Antibody recognition of a PqqD family protein

The target is a PqqD family protein from an Alphaproteobacteria bacterium, possibly a single domain of it. Its binding site combines a helical face, neighbouring strands and both ends of the chain shown. The binder is an antibody Fv.

Target sequence: MALLRRNPDMTVTTLEDGTFVVDPSTQAIFYLDTLAGGVWTALAEPMSAADLEALLLDAFPDRPRDTIIADLTALLRSMTERGLLLTSSD

Starting design: VH: QVQLQESGPGLVAPSQSLSITCTVSGFSLTNHDVNWVRQPPGKGLEWLGMIDYDGDTAYNSALKSRLSISKDNSKSQVFLKMNSLHTDDTARYYCARDILADLEYWGQGTTVTVSS VL: DIVLTQSPASLSASVGETVTITCRASGNINFELAWYQQKQGKSPQLLVYYADKLADGVPSRFSGSGSGTQYSLKINSLQPDDFGSYYCQHESDYTLTFGGGTKLEIK

The predicted pose of the binder on its target:
Amino acid sequence: MALLRRNPDMTVTTLEDGTFVVDPSTQAIFYLDTLAGGVWTALAEPMSAADLEALLLDAFPDRPRDTIIADLTALLRSMTERGLLLTSSD
Amino acid sequence: QVQLQESGPGLVAPSQSLSITCTVSGFSLTNHDVNWVRQPPGKGLEWLGMIDYDGDTAYNSALKSRLSISKDNSKSQVFLKMNSLHTDDTARYYCARDILADLEYWGQGTTVTVSS
Amino acid sequence: DIVLTQSPASLSASVGETVTITCRASGNINFELAWYQQKQGKSPQLLVYYADKLADGVPSRFSGSGSGTQYSLKINSLQPDDFGSYYCQHESDYTLTFGGGTKLEIK
């Protein structure tokens, strides 16, 4: 199963109103909301998408499961599209 | 804006080698994976292989002995090489960027005809 | 290795009809299936990912469904622009597999 990981080239800045990730090659800035920040934090070590899903379902037992799954699916696609997350063939 | 463009020889003789270049823009090859797909005339899509952001490769097992994928990150180019060509290798060849194994951005493709 | 079998191989339908194309996997693929549309003379375009999620810009008359080994693409209210070929695709261990395709012709 493929592992997701943080792109190590990104610079992280935590400010009063949230966490920002900067791509130093383009100077693009990405704000991480609560869910994205949680995913970023969980990926301090590589994890599969299935493991991330299980982690978030356990962390948010009061929220609808279908909503968490849909939001995570969209978020992982967006973060990968922007180069914040990488996938490894190994 | 994300773009991929294939460039190939057009016509190649059997038993020779095919070399196709995919030039990308709007993204970095150090952050994304690129796949190669071909389509013989009037037939379906066939995945050939991929190269990941870190330079590791995977290949279609039926074609692996004849395929080589490489890249030059600084030139924004991905290369496909196929040896020992047959007329059955006549196809349109595409490169495509994947997002979590889904091929969201495709080049226009380049036609390669293998004929004596 | 997972094999994807599409049916039907070809289909003719009229504008306004609803059509369904199926993709059967040789093993459980747990929603890891994408659908592509290829109009004649053009590159393929992603329509659906993760079995039922629409790609950006895809009209809501397209919908994906299924689970386990059985998946479907449904096109409601068929438009003239919908003709072409449709392919399902799965990924396992960084290798991609396409179904054999379904050619949709408008009557």

Every structure and effect described here comes from computational prediction, not measurement. Binder residues are marked HC (heavy chain) or LC (light chain), and unmarked residues are the target's. Numbering is sequential along each chain.

At the start, the third HC binding loop lies against the helix bearing Leu76, Arg77, Thr80 and Glu81. The other HC loops meet Asn7 and the stretch from Leu86 to Ser89.

1. The first candidate is HC N31L + HC R97S. In the starting design, HC Asn31 hydrogen-bonds to Asn7 and HC Arg97 forms a salt bridge with Glu81. The pair is expected to reduce affinity greatly and is dropped. No reliable binding arrangement emerges. Losing the charge partner of Glu81 is a plausible cause, but the two effects cannot be separated.

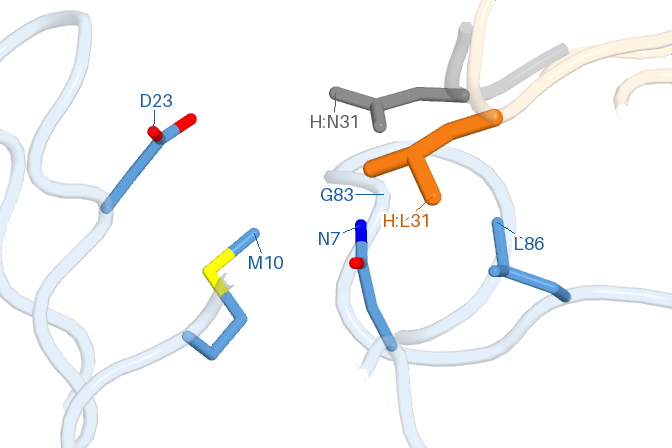
HC N31L, laid onto the starting pose near Asn7, Asp23 and Leu86, with the old side chain gray, the new one orange and target residues blue. In every panel, a dashed line is a polar contact in that particular model; the text goes by what most predictions agree on, which may be fewer bonds.

2. HC N31L + HC L100I replaces the same partner of Asn7, along with a leucine resting on Leu76, Arg77 and Thr80. This candidate is expected to enhance affinity over the start and becomes the best design so far. HC Leu31 meets Leu86, while HC Ile100 keeps the helix contacts and adds Leu4. The LC also gains hydrogen bonds to Glu53 and the Ala2 backbone. Better nonpolar packing may explain the joint gain.

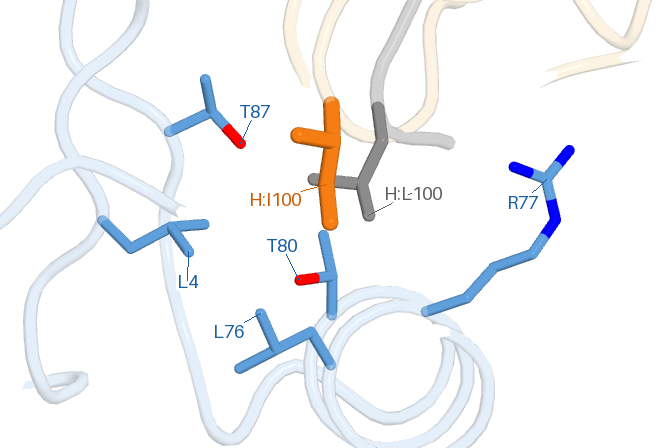
HC L100I among Leu4, Leu76, Arg77 and Thr80.

3. HC L31R puts a positive charge where leucine touches Leu86. Expected affinity stays about the same, so candidate 2 stands. The arginine forms a salt bridge with Asp23 and a hydrogen bond to Ser25, which perhaps only repay the lost packing and the cost of shedding water.

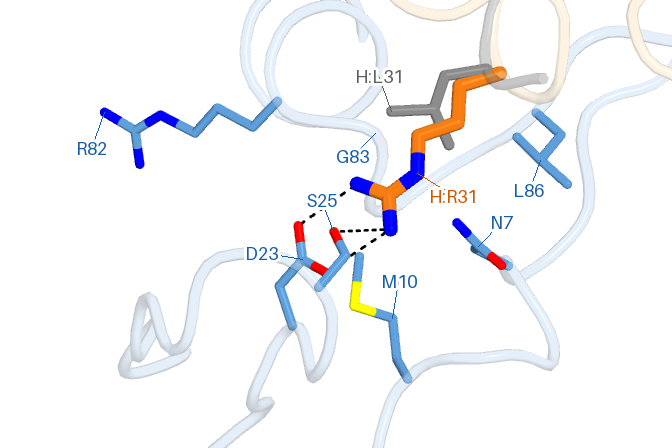
HC L31R beside Asp23, Ser25 and Leu86.

4. HC L31R + HC D33N changes that leucine on Leu86 and an aspartate that by now only grazes Thr87. Together they are expected to enhance affinity, and both are carried forward. HC Arg31 again engages Asp23 and Ser25, and HC Asn33 hydrogen-bonds to the side chain and backbone of Thr87. Comparison with candidate 3 credits the asparagine, at least alongside HC Arg31, probably because its amide can donate hydrogen bonds as well as accept them.

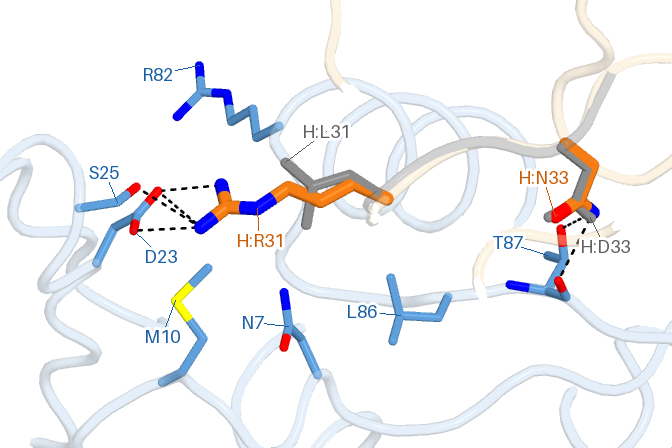
HC L31R + HC D33N with Asp23, Ser25, Leu86 and Thr87.

5. In HC N33Y + HC D102Q, the outgoing residues supply the Thr87 hydrogen bonds and a salt bridge to Arg77. A large reduction in affinity is expected, and neither replacement is kept. HC Tyr33 merely rests against Thr87, and HC Gln102 hydrogen-bonds to Arg77 without pairing its charge. Either loss of polar complementarity could be responsible.

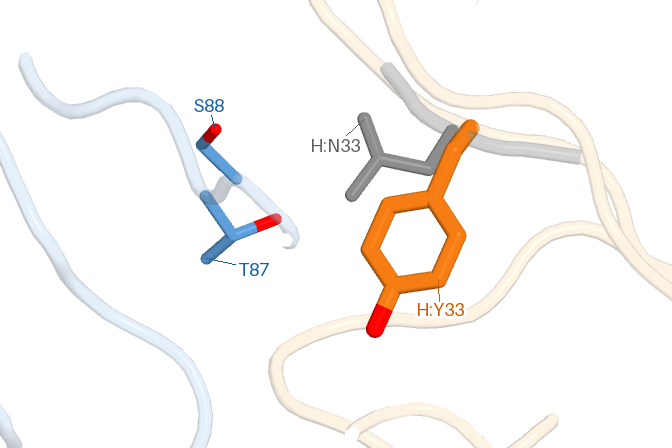
HC N33Y next to Thr87 and Ser88.

6. HC I99L moves the branch point of a side chain lying against Arg77 and Glu81. It is expected to leave affinity essentially unchanged and is not adopted. The leucine adds Thr80, but HC Ile100 loses Leu4 and LC Glu91 loses Met1, suggesting an even trade.

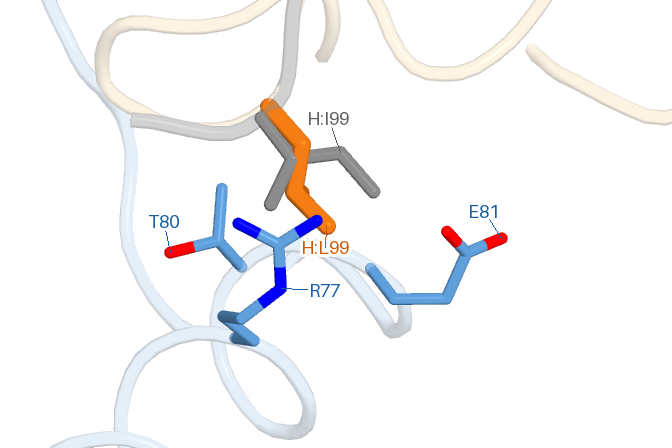
HC I99L against Arg77, Thr80 and Glu81.

7. HC N33G + HC D102S alters the asparagine bonded to Thr87 and the aspartate paired with Arg77. The combination is expected to reduce affinity, leaving candidate 4 in place. HC Gly33 makes no lasting contact, HC Ser102 hydrogen-bonds to Arg77, and HC Ile100 loses Leu4 and Arg77. As in candidate 5, the Thr87 bonds and a salt bridge vanish together, and both may matter.

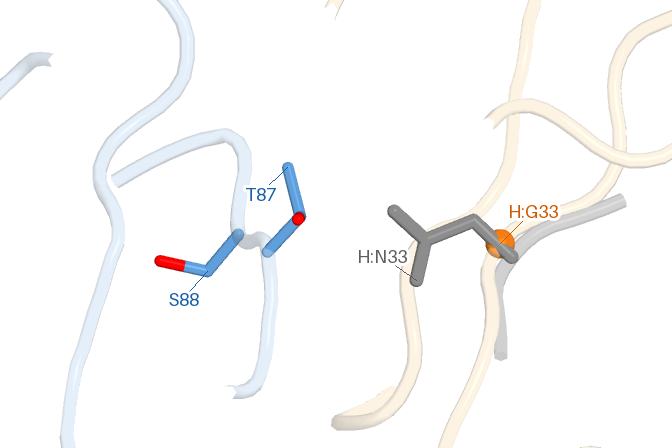
HC N33G near Thr87 and Ser88.

8. LC Y94F removes the hydroxyl from a ring touching Ser89. Little change in affinity is expected, and the tyrosine stays. Phenylalanine contacts Ala2, Ser88 and Ser89, while the hydrogen bond to the Met1 backbone passes from LC Glu91 to LC Asp93. The hydroxyl seems dispensable in this setting.

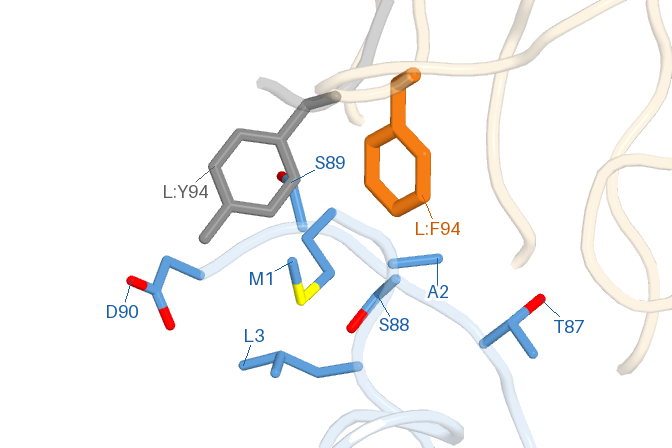
LC Y94F amid Met1, Ala2, Ser88 and Ser89.

9. HC Y53D puts a carboxylate in place of a ring spanning Leu86, Thr87 and Ser88. This replacement is expected to reduce affinity and is set aside. HC Asp53 and HC Asp54 both form salt bridges with Arg5, but the latter also lies near the like charge of Asp90. The new ion pairs apparently cannot make up for the ring's broad contact with the strand.

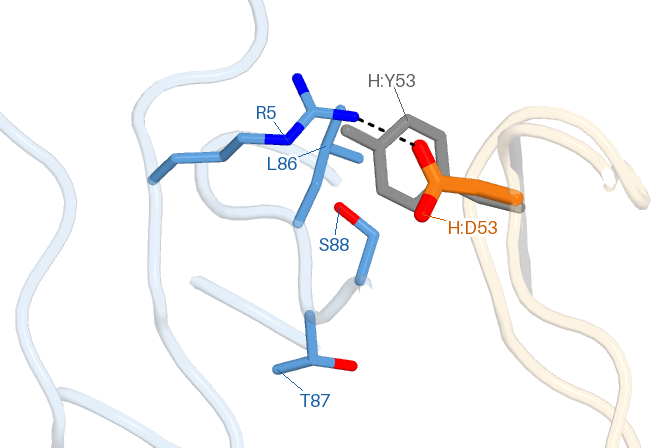
HC Y53D with Arg5, Leu86, Thr87 and Ser88.

10. LC S92D replaces a serine that only brushes Met1. It is expected to enhance affinity, making this the best design so far. LC Asp92 takes over from LC Glu91 in hydrogen-bonding to the Met1 backbone, and LC Asp93 gains contact with Ser89 and Asp90, including a hydrogen bond to the latter's backbone. The carboxylate may help settle this loop against both ends of the target chain.

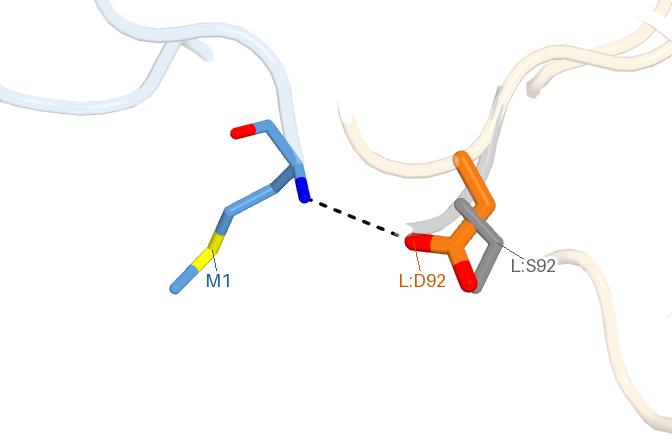
LC S92D beside Met1.

11. HC A101D + LC K53Q changes an alanine with no persistent target contact and a lysine lying on Ala70. Reduced affinity is expected relative to candidate 10, so neither is retained. LC Gln53 still touches Ala70 and HC Asp101 scarcely reaches Ala2, but the LC hydrogen bonds to the Met1 and Ala2 backbones disappear. The added negative charge may disturb the acidic LC loop, though neither replacement is tested alone.

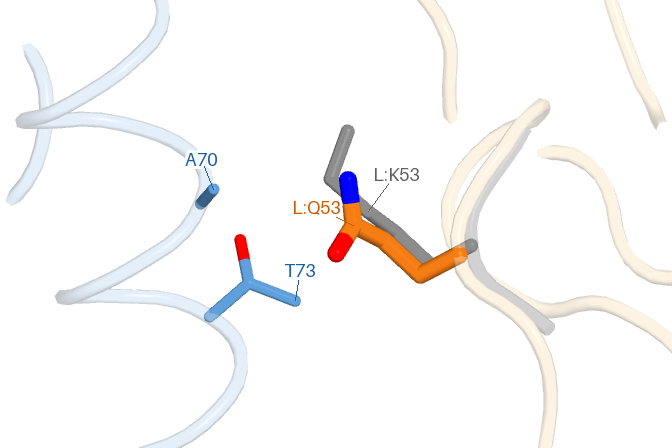
LC K53Q near Ala70 and Thr73.

12. HC Y53R + LC Y49W exchanges two tyrosines, the first on Leu86 and Thr87, the second a framework residue on Thr73 and Arg77. The candidate is expected to reduce affinity sharply and is discarded. LC Trp49 adds Ala74, while HC Arg53 keeps Leu86 but sits near Arg5, and HC Asn33 loses its bond to the Thr87 backbone. Charge repulsion is a likely contributor, although the bulkier tryptophan could also shift the interface.

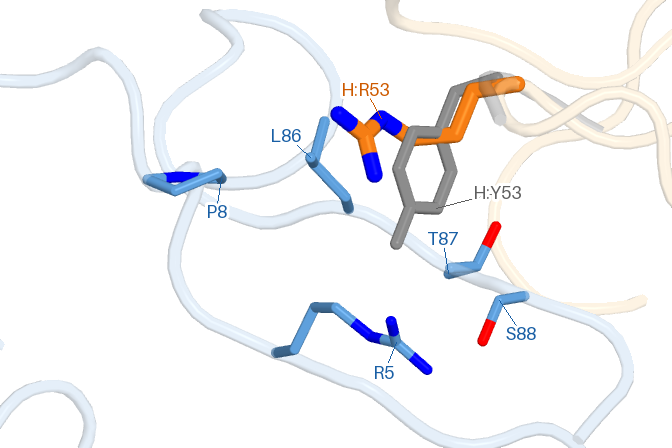
HC Y53R alongside Arg5, Leu86 and Thr87.

13. HC I99W enlarges a side chain seated on Arg77, Thr80 and Glu81. The expected effect is reduced affinity, so isoleucine remains. Tryptophan reaches Leu76 and hydrogen-bonds to Thr80, but leaves Glu81, and HC Ile100 loses Leu76 and Arg77. The large ring appears to gain its contacts at its neighbour's expense.

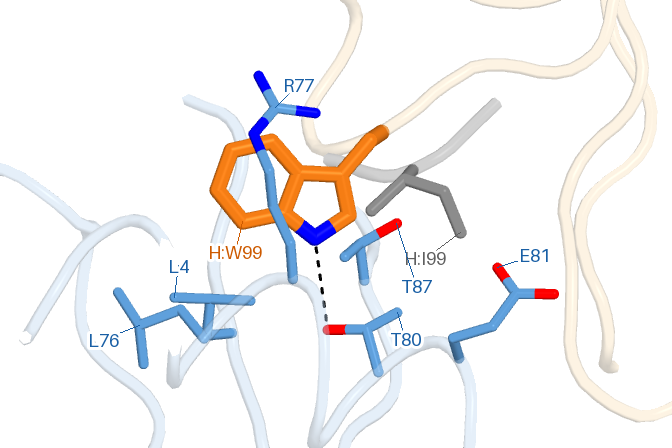
HC I99W among Leu76, Arg77, Thr80 and Glu81.

14. LC Y49P + LC Y50H replaces the tyrosine on Thr73 and Arg77 and another that hydrogen-bonds to Glu53 and touches Ile69. Affinity is expected to hold roughly steady, and the best design so far is unchanged. LC Pro49 retains Arg77, whereas LC His50 only skims Thr73. These sparser contacts do not explain the neutral result.

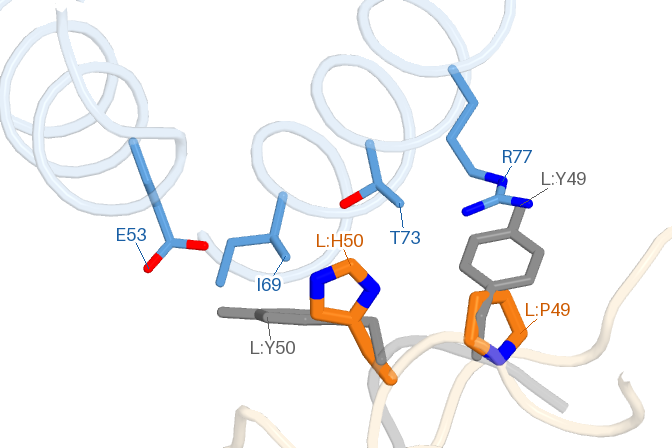
LC Y49P + LC Y50H with Glu53, Ile69, Thr73 and Arg77.

15. HC D98E + HC E104Q lengthens an aspartate in marginal contact with Thr87 and neutralizes a glutamate salt-bridged to Arg77. These replacements are expected to reduce affinity and are not carried forward. HC Glu98 remains marginal, HC Gln104 hydrogen-bonds to Arg77, and LC Asp92 loses its bond to Met1. The missing ion pair is a reasonable suspect, but the longer HC Glu98 may contribute.

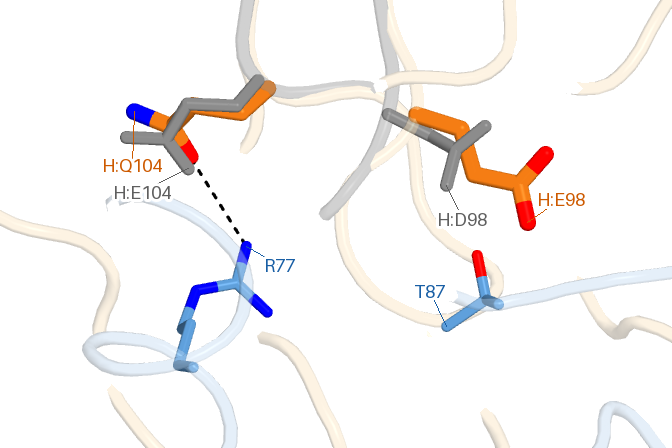
HC D98E + HC E104Q near Arg77 and Thr87.

16. HC D102E + LC D92Y changes the aspartates that engage Arg77 and the Met1 backbone, respectively. Greatly reduced affinity is expected, and both aspartates stay. HC Glu102 preserves the salt bridge, but LC Tyr92 finds no stable contact, and hydrogen bonds from LC Glu91 to Ala2 and HC Tyr105 to Glu81 are lost. A looser hold on the chain's start, a shift caused by the longer acid, or both may be responsible.

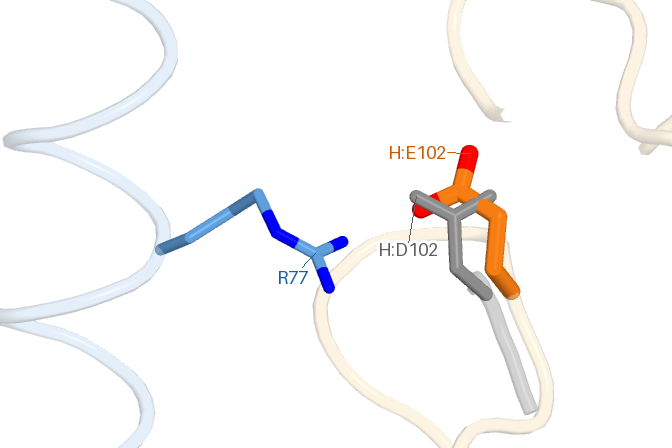
HC D102E beside Arg77.

The best design overall is candidate 10, which carries HC N31R + HC D33N + HC L100I + LC S92D. Together these are expected to enhance affinity greatly over the start, and the interface is predicted with confidence.

Final design: VH: QVQLQESGPGLVAPSQSLSITCTVSGFSLTRHNVNWVRQPPGKGLEWLGMIDYDGDTAYNSALKSRLSISKDNSKSQVFLKMNSLHTDDTARYYCARDIIADLEYWGQGTTVTVSS VL: DIVLTQSPASLSASVGETVTITCRASGNINFELAWYQQKQGKSPQLLVYYADKLADGVPSRFSGSGSGTQYSLKINSLQPDDFGSYYCQHEDDYTLTFGGGTKLEIK

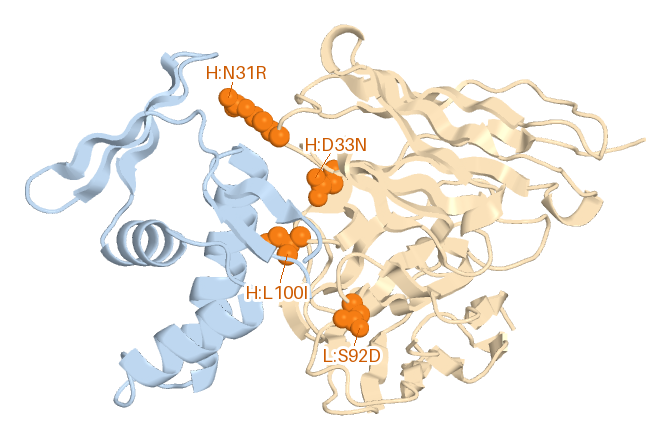
The final complex, with the target pale blue, the binder pale orange and side chains that differ from the start as orange spheres.

On the helix, the predictions favor aliphatic packing flanked by complementary charges: isoleucine or leucine at HC 99, isoleucine at HC 100, HC Asp102 and HC Glu104 facing Arg77, and HC Arg97 facing Glu81. Apart from HC 99, these preferences rest on paired replacements. Along the strand, they favor HC Asn33 for hydrogen bonding to Thr87 and the HC Tyr53 ring over Leu86 and Thr87. At the chain's start, they favor LC Asp92 against the Met1 backbone.

There is latitude at HC 31, where leucine and arginine fare alike, at LC 94, which accepts tyrosine or phenylalanine, and at LC 49 and LC 50. The predictions disfavor either charge at HC 53, tryptophan at HC 99, and combinations that give up the helix salt bridges or the hydrogen bonds to Thr87, Met1 and Ala2.